# Side-chain swaps in an antibody Fv against a fungal Fido domain protein

The site on this Fido domain-containing protein from Sordariomycetes poses a mixed chemical problem. Its largely helical surface places glutamates and aspartate beside aromatic and aliphatic side chains, so a binder must accommodate negative charge while covering nonpolar patches. The binder is an antibody Fv, numbered sequentially along each chain.

Target sequence: MNAFSRSMHEFQLLSSISTYSLEHSPLRIMSSAAPCRFLTVAQVKRLHMRHIAKASPTQPAMLESAVNSPVNHEHYGQKDLFVLAGVLAEKIALDHSYQDGNKRTALYAADMFLKMNGHQLQKRTNGESEAEFNEELSDAHVLVATRRWTPEDLGNYYRSIAEALVKNQED

Starting design: VH: QVQLQQSGADLVRPGASVKLSCTASGFTFTRYPMHWVKQRPEQGLEWIGRISPNNGDTKYAPKFQDKATLTADTSSNTAYLQLSSLTSEDTAVYYCGRGLFLSSWGQGTTLTVSS VL: DIVMTQSQKLMSTSVGDRVSITCKASQIVNVVVAWYQQKPGQSPKPLIYLSDKRFTGVPDRFTGSGSGTDFTLTINNVQSDDLADYFCLQFSQPPFTFGAGTKLELK

Computed backbone of the complex, before any changes:
Amino acid sequence: MNAFSRSMHEFQLLSSISTYSLEHSPLRIMSSAAPCRFLTVAQVKRLHMRHIAKASPTQPAMLESAVNSPVNHEHYGQKDLFVLAGVLAEKIALDHSYQDGNKRTALYAADMFLKMNGHQLQKRTNGESEAEFNEELSDAHVLVATRRWTPEDLGNYYRSIAEALVKNQED
Amino acid sequence: QVQLQQSGADLVRPGASVKLSCTASGFTFTRYPMHWVKQRPEQGLEWIGRISPNNGDTKYAPKFQDKATLTADTSSNTAYLQLSSLTSEDTAVYYCGRGLFLSSWGQGTTLTVSS
Amino acid sequence: DIVMTQSQKLMSTSVGDRVSITCKASQIVNVVVAWYQQKPGQSPKPLIYLSDKRFTGVPDRFTGSGSGTDFTLTINNVQSDDLADYFCLQFSQPPFTFGAGTKLELK
């Protein structure tokens, strides 16, 4: 069992929108026994600014509550990284921390959380043969935001489209 | 054009093992989970399990946990269902299916287990 | 395991009719029922997912509804091509489970 340090700079390197496809976290493959690493409010704000809009949260306390929710779930026994990602995404999508883009912020936050822990989600594509994938990805977040899915349902979906990080990138 | 082409019908003896295949084309194989479903006339449709070809993650129905092994080969875009210790109860049509909601199905493989 | 019950095994109908096929889950399924059509000698064809969304290419006369435990597939203006078996599937919790099917036939 190895002690893993949290490294915030790996996610800051990934937060550049225009260079993401070229660069991503250079993180090595992590042991499943490593301590879970969690996002900060600052990281989620940066994701929203880079991917959705240069806007501050309209309800900052709700954003803080959403960011802390997977920490609390892990404290009370939830060890499944994908379920924790689902909890994070549900809370961001539901809590209206921003005027717009809460579902998209939820996706980016879940993806960054998983990247901090050695996984990533496959992304939307422009291929016509992949239109179903893009629709499923969108539907998953609408379902959790409308309470038709639980965080566990969303987590199981994330598991089905996740991939291990296969190379190191400082993006 | 999404296609799932399954291996042909097979006749096997009790106690043997068999490996059924499902070859994908017309889409990115690693983006979608692949499911396997068993169909018998009097027992209906039964979900066996799914595999995520992108990382090899599997989930099985408890009934099939000790019967079935799911694998995927991303170099050939092929998902496999291996069935072990075959009995007459394994005689069925086996389908592969793609996606979170089984949006595309293979043509099915008929397996007959008989002495 | 969640049991999906289709209480009608066989339904007789006429072309042009409106038919409703029901499926009941043994416990709350927060979401996700899909519906499939199967004709003899063919693999299942996807119709409805997420309780009420049509798969690409499915005619508007197929509609789905329901949440919680009670789900319905409705076929408006039944065509002769709609004569088949219909199965529900819950996709909420593994093991994913199918209903036993409802056969739709002409009177």

All structures and outcomes here come from computational prediction, not from laboratory measurement. Each mutant is built on and compared with the current lead, initially the starting design.

## 1. Light-chain V32A

Benchmarked against the current lead, light-chain V32A ranks lower for predicted binding. This CDR-L1 valine only grazes target W149, and the alanine mutant cannot be placed reliably on the target. Valine may help shape the loop, but so faint a contact does not explain the loss.

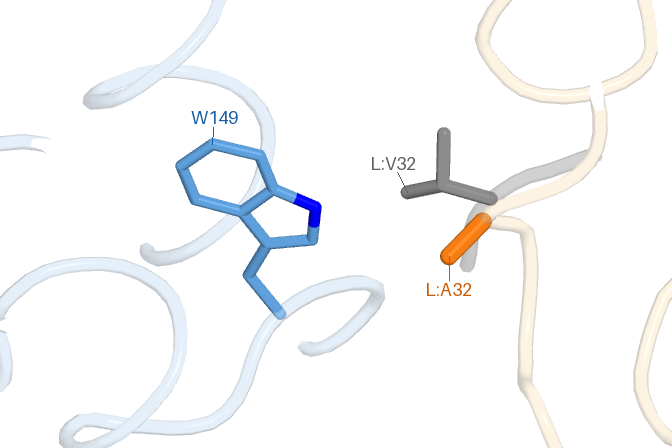
Light-chain V32A is overlaid on the earlier pose near target W149, with the old side chain gray, the new one orange and target residues blue. These views use one predicted model apiece and draw its polar contacts as dashes; the text counts only contacts that most of the models share.

## 2. Heavy-chain L100V

Heavy-chain L100V diminishes predicted binding. In CDR-H3, leucine lies against target E136, W149 and Y157, and its backbone hydrogen-bonds to E136. Valine still touches E136 and Y157 but loses W149 and the hydrogen bond, suggesting that it is too short to span this aromatic patch.

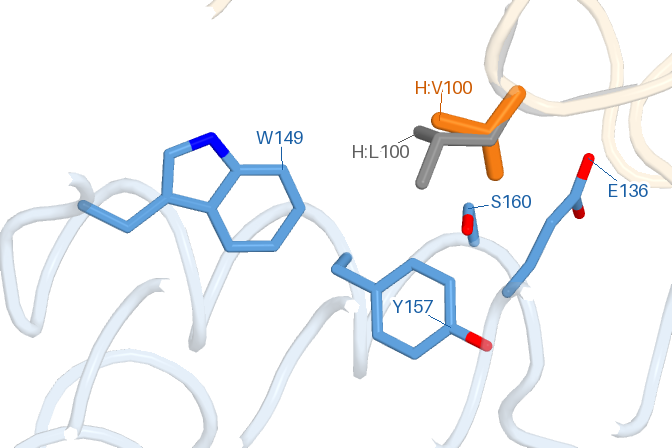
Heavy-chain L100V is shown with target E136, W149, Y157 and S160.

## 3. Heavy-chain N54D/D57T/L100V

If heavy-chain N54D/D57T/L100V were made, binding would be expected to suffer severely. In CDR-H2, N54 hydrogen-bonds to the backbone of target A162, while D57 skims target R159. The mutant has no dependable modelled arrangement. L100V is already unfavorable alone, and the CDR-H2 swaps may add to the damage, although their shares cannot be separated.

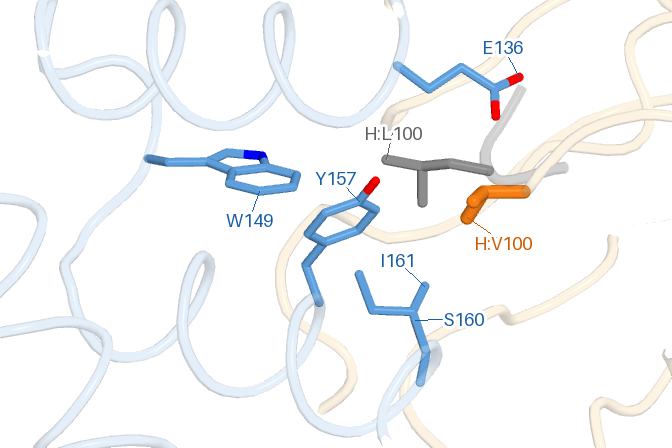
Heavy-chain L100V is shown among target E136, W149, Y157, S160 and I161.

## 4. Heavy-chain N54R/L100F with light-chain L50Y

Heavy-chain N54R/L100F with light-chain L50Y is a large predicted loss for binding. All the swaps enlarge contacting residues, including the CDR-L2 leucine that rests on target D139 and L143. Crowding is plausible, but the complex is too uncertain to implicate any one position.

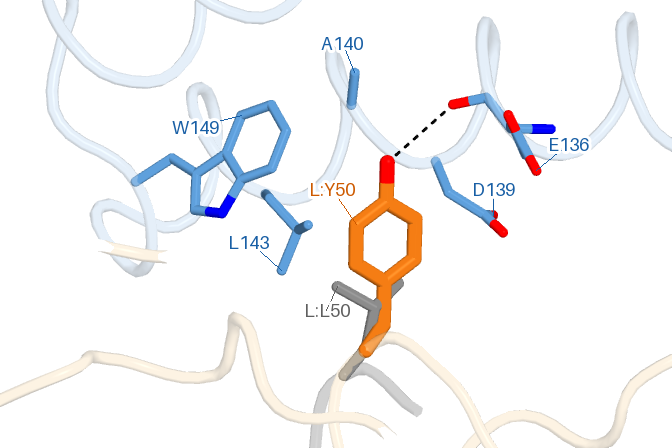
Light-chain L50Y is shown near target E136, D139, L143 and W149.

## 5. Heavy-chain R31S

What heavy-chain R31S produces is much weaker predicted binding. This CDR-H1 arginine hydrogen-bonds to the backbone of target K123 and lies along T125, E130 and F133. With serine, no trustworthy pose emerges. Such a small side chain probably leaves too much of this surface uncovered.

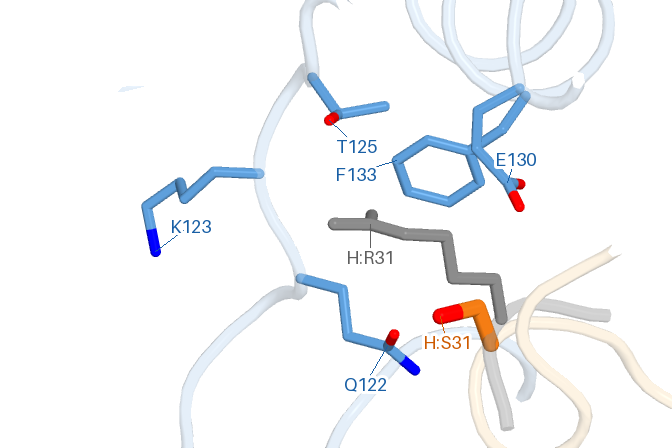
Heavy-chain R31S is overlaid on the earlier pose beside target K123, T125, E130 and F133.

## 6. Light-chain V29I

Set against the current lead, light-chain V29I ranks about equally for predicted binding and is not retained. Neither residue at this CDR-L1 position touches the target consistently, so the extra carbon has little to act on.

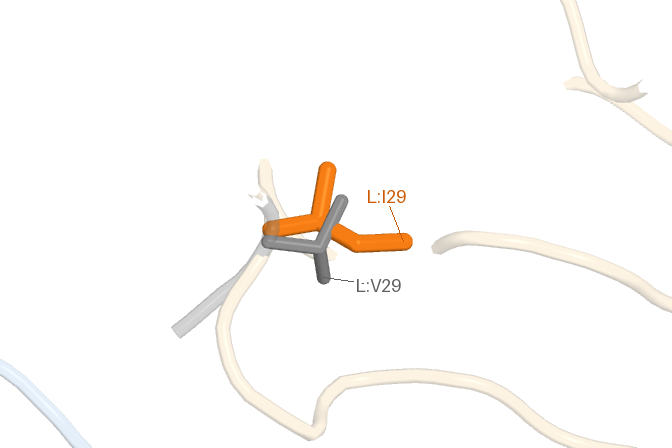
Light-chain V29I is shown with no target residue close enough to draw.

## 7. Light-chain N30E

Predicted binding is essentially unaffected by light-chain N30E, and the current lead stands. Both CDR-L1 side chains lie against target R148, but glutamate forms no salt bridge despite the opposite charges. Heavy-chain Y32 picks up contact with target E136, without evident benefit.

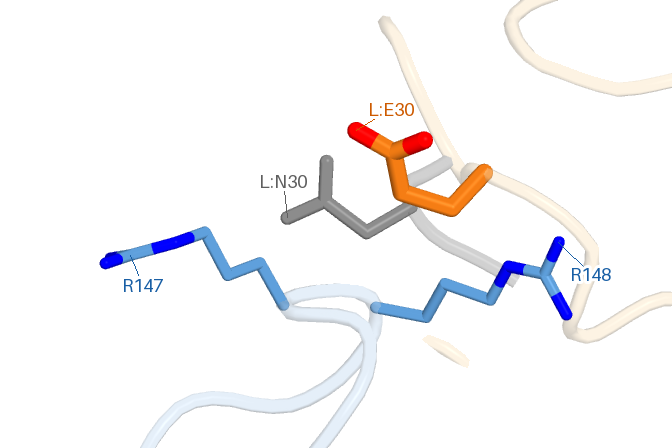
Light-chain N30E is shown beside target R147 and R148, with the earlier binder overlaid on the new pose.

## 8. Heavy-chain S52A

If heavy-chain S52A were made, binding would be expected to improve. The CDR-H2 serine only brushes target S160, whereas alanine settles against it. Removing a hydroxyl that has no hydrogen-bond partner on the target may allow a closer fit at a lower desolvation cost. This mutant becomes the current lead.

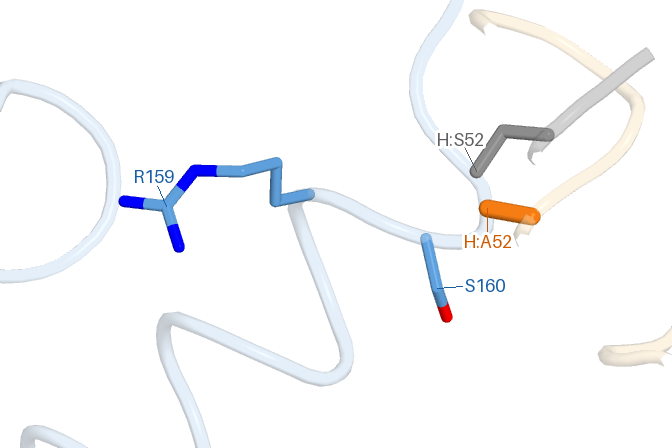
Heavy-chain S52A is shown next to target R159 and S160.

## 9. Heavy-chain R31N with light-chain N30T/Y49R

Heavy-chain R31N with light-chain N30T/Y49R is roughly binding-neutral in the prediction and is not carried forward. Heavy-chain N31 keeps contact with target F133 but loses the K123 backbone bond, while light-chain T30 stays against target R148. At light-chain framework position 49, arginine turns tyrosine's marginal contacts with target E135 and D139 into salt bridges.

Meanwhile, light-chain K53 loses its bridge to E135, and heavy-chain T30 and N54 lose their hydrogen bonds to the target. Gains and losses may cancel, so this does not show that R31N is harmless alone.

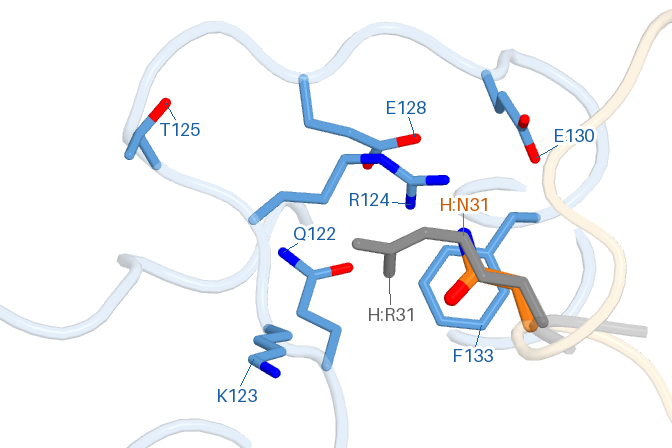
Heavy-chain R31N is shown near target Q122, K123, E130 and F133.

## 10. Heavy-chain L100V on the S52A background

Heavy-chain L100V produces weaker predicted binding on this background too. Valine keeps the backbone hydrogen bond to target E136 this time, yet again fails to reach W149. That shared loss points to side-chain reach as the likelier cause.

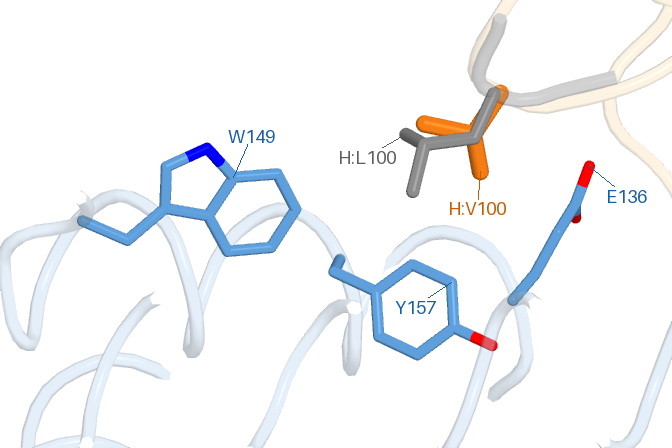
Heavy-chain L100V is shown with target E136, W149 and Y157.

## 11. Heavy-chain R98Q

Compared with the current lead, heavy-chain R98Q ranks far lower for predicted binding. The CDR-H3 arginine forms a salt bridge with target E132, which neutral glutamine cannot reproduce. The mutant finds no convincing placement, suggesting that this charge pair helps anchor the antibody.

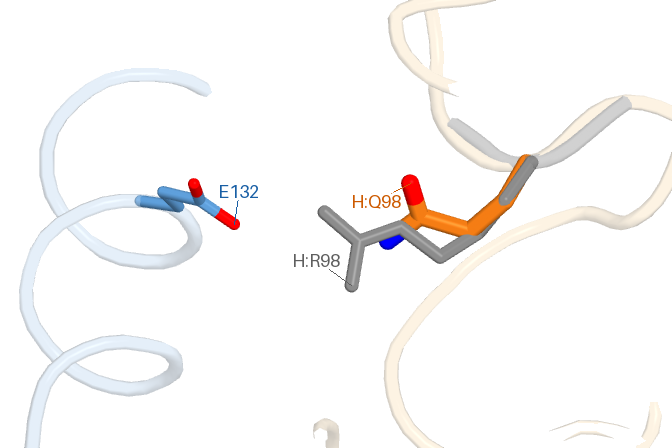
Heavy-chain R98Q is shown opposite target E132.

## 12. Heavy-chain F27Y/L100N with light-chain V32R

Heavy-chain F27Y/L100N with light-chain V32R sharply diminishes predicted binding. The pose shifts, and heavy-chain position 27 in CDR-H1 remains peripheral. Heavy-chain N100 hydrogen-bonds to target E136 and S160 but abandons W149 and Y157. Light-chain R32, replacing a valine with only faint contacts, forms salt bridges to target E136 and D139 and lies against L143 and W149.

Heavy-chain Y32 also loses its bond to the backbone of target F133. The new polar contacts apparently fail to repay the lost packing and displacement, though no swap is isolated.

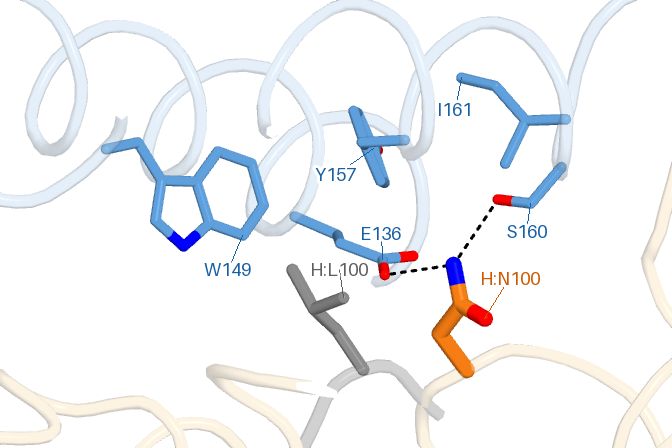
Heavy-chain L100N is shown among target E136, W149, Y157 and S160.

## 13. Heavy-chain P33W with light-chain V29I/P94L

If heavy-chain P33W with light-chain V29I/P94L were made, binding would be expected to improve greatly. In CDR-H1, proline has no persistent target contact, whereas tryptophan rests against target W149 and Y157 and hydrogen-bonds to S160. Its indole offers both a broad aromatic face and an NH donor. Light-chain I29 only grazes target R148, and position 94 in CDR-L3 stays out of contact.

The pose shifts, with heavy-chain R31 trading the backbone of target K123 for that of L121 and gaining a salt bridge to E163. The contacts suggest tryptophan as the main contributor, but it is not tested alone. All three swaps enter the current lead.

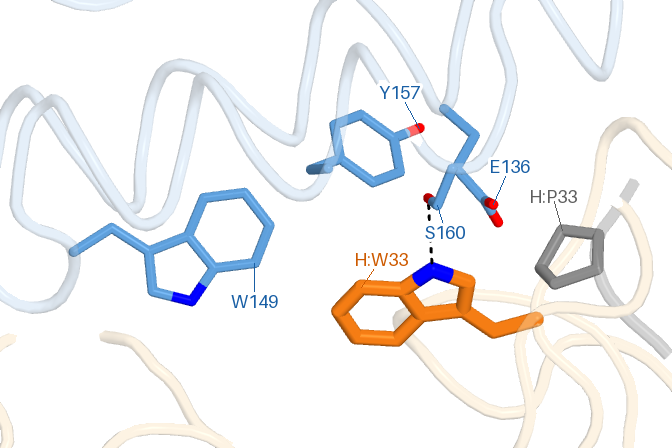
Heavy-chain P33W is shown with target E136, W149, Y157 and S160.

## 14. Heavy-chain R31K/W33P with light-chain N30Y

Heavy-chain R31K/W33P with light-chain N30Y is a large predicted loss for binding. Restoring proline removes the aromatic contacts with target W149 and Y157. Lysine retains the charge at position 31 but lacks arginine's salt bridges to target E130 and E163. As the pose shifts, light-chain position 30 moves from target T146 to R148. The result fits an important role for tryptophan, although the other swaps may share responsibility.

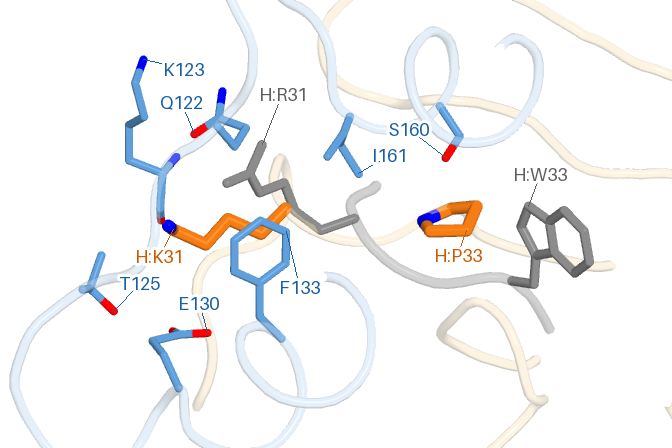
Heavy-chain R31K/W33P is shown near target K123, E130, F133 and S160.

## 15. Heavy-chain T30E/N55E with light-chain Y49L

Heavy-chain T30E/N55E with light-chain Y49L produces weaker predicted binding. Heavy-chain position 30 in CDR-H1 stays marginal, while position 55 in CDR-H2 moves from target S160 to R159 without forming a salt bridge. Light-chain leucine still touches target D139 but lacks the hydroxyl for the hydrogen bond that Y49 makes in the current lead. That loss, or the added negative charge near an acidic surface, could account for the decline.

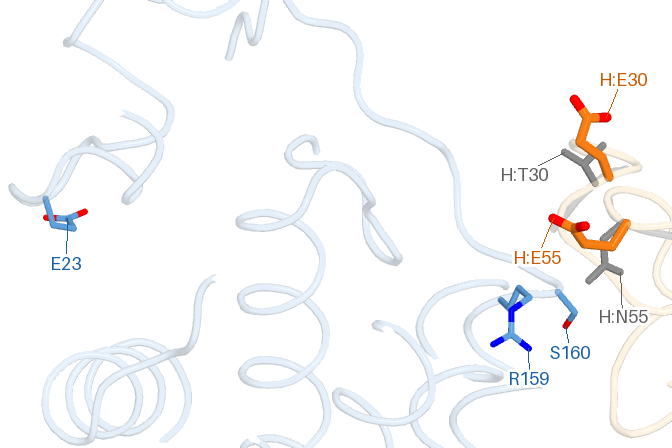
Heavy-chain T30E/N55E is shown near target E23, R159 and S160.

## 16. Light-chain I29E

Benchmarked against the current lead, light-chain I29E ranks about level for predicted binding and is not adopted. Isoleucine's faint contact with target R148 disappears, while neighboring light-chain N30 exchanges contact with target T146 for a backbone hydrogen bond to R148. Position 29 appears to contribute little directly.

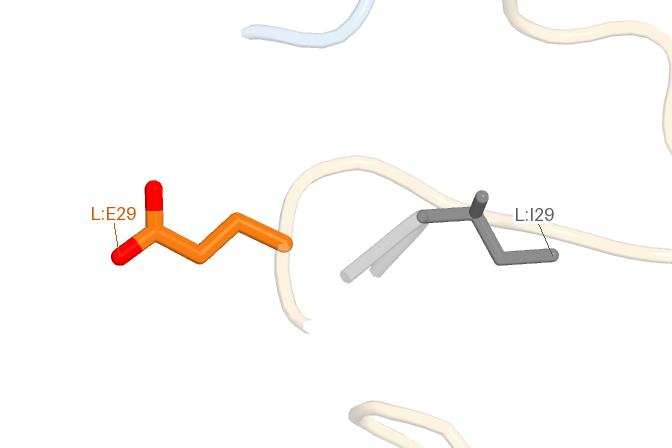
Light-chain I29E is shown with the earlier binder overlaid on the new pose and no target residue close enough to draw.

## 17. Heavy-chain N54W

Predicted binding is greatly diminished by heavy-chain N54W. Asparagine fits against target S160 and hydrogen-bonds to the backbone of A162, whereas the tryptophan mutant yields no reliable complex. The position probably needs a compact, neutral polar group, consistent with the losses in the combinations containing aspartate or arginine here.

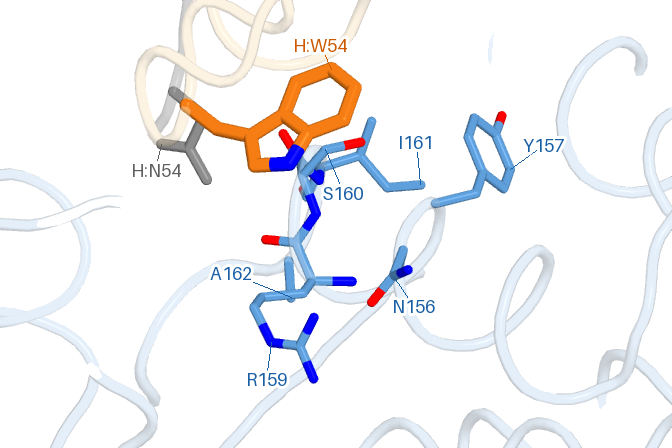
Heavy-chain N54W is overlaid on the earlier pose near target R159, S160, I161 and A162.

## Final design and interface preferences

The best design is mutant 13, which carries heavy-chain P33W/S52A and light-chain V29I/P94L. Its predicted binding is far better than that of the starting design, and its interface is modelled with confidence.

Final design: VH: QVQLQQSGADLVRPGASVKLSCTASGFTFTRYWMHWVKQRPEQGLEWIGRIAPNNGDTKYAPKFQDKATLTADTSSNTAYLQLSSLTSEDTAVYYCGRGLFLSSWGQGTTLTVSS VL: DIVMTQSQKLMSTSVGDRVSITCKASQIINVVVAWYQQKPGQSPKPLIYLSDKRFTGVPDRFTGSGSGTDFTLTINNVQSDDLADYFCLQFSQLPFTFGAGTKLELK

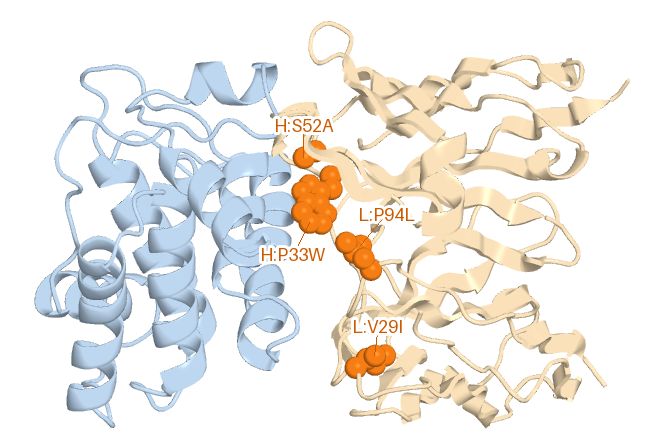
The final complex is shown with the target pale blue, the binder pale orange and side chains that differ from the start as orange spheres.

The predictions favor nonpolar coverage of target W149 and Y157, supplied by tryptophan at heavy-chain 33 and leucine at heavy-chain 100. Around this patch, they favor arginine at heavy-chain 98 for target E132 and at heavy-chain 31 for E130, E163 and F133, where heavy-chain Y32 also sits. Near target S160 and A162, compact residues fare best, with alanine at heavy-chain 52 and asparagine at 54. Light-chain Y49, L50 and K53 surround target D139 with a hydroxyl, a nonpolar surface and a positive charge, while light-chain V32 covers target L143 and R148.

The predictions argue against shortening heavy-chain L100 or light-chain V32, cutting heavy-chain R31 back to serine, neutralizing heavy-chain R98, or placing a bulky ring at heavy-chain 54. Light-chain positions 29 and 30 tolerate some variation, but glutamate near a target arginine brings no predicted gain in these mutants.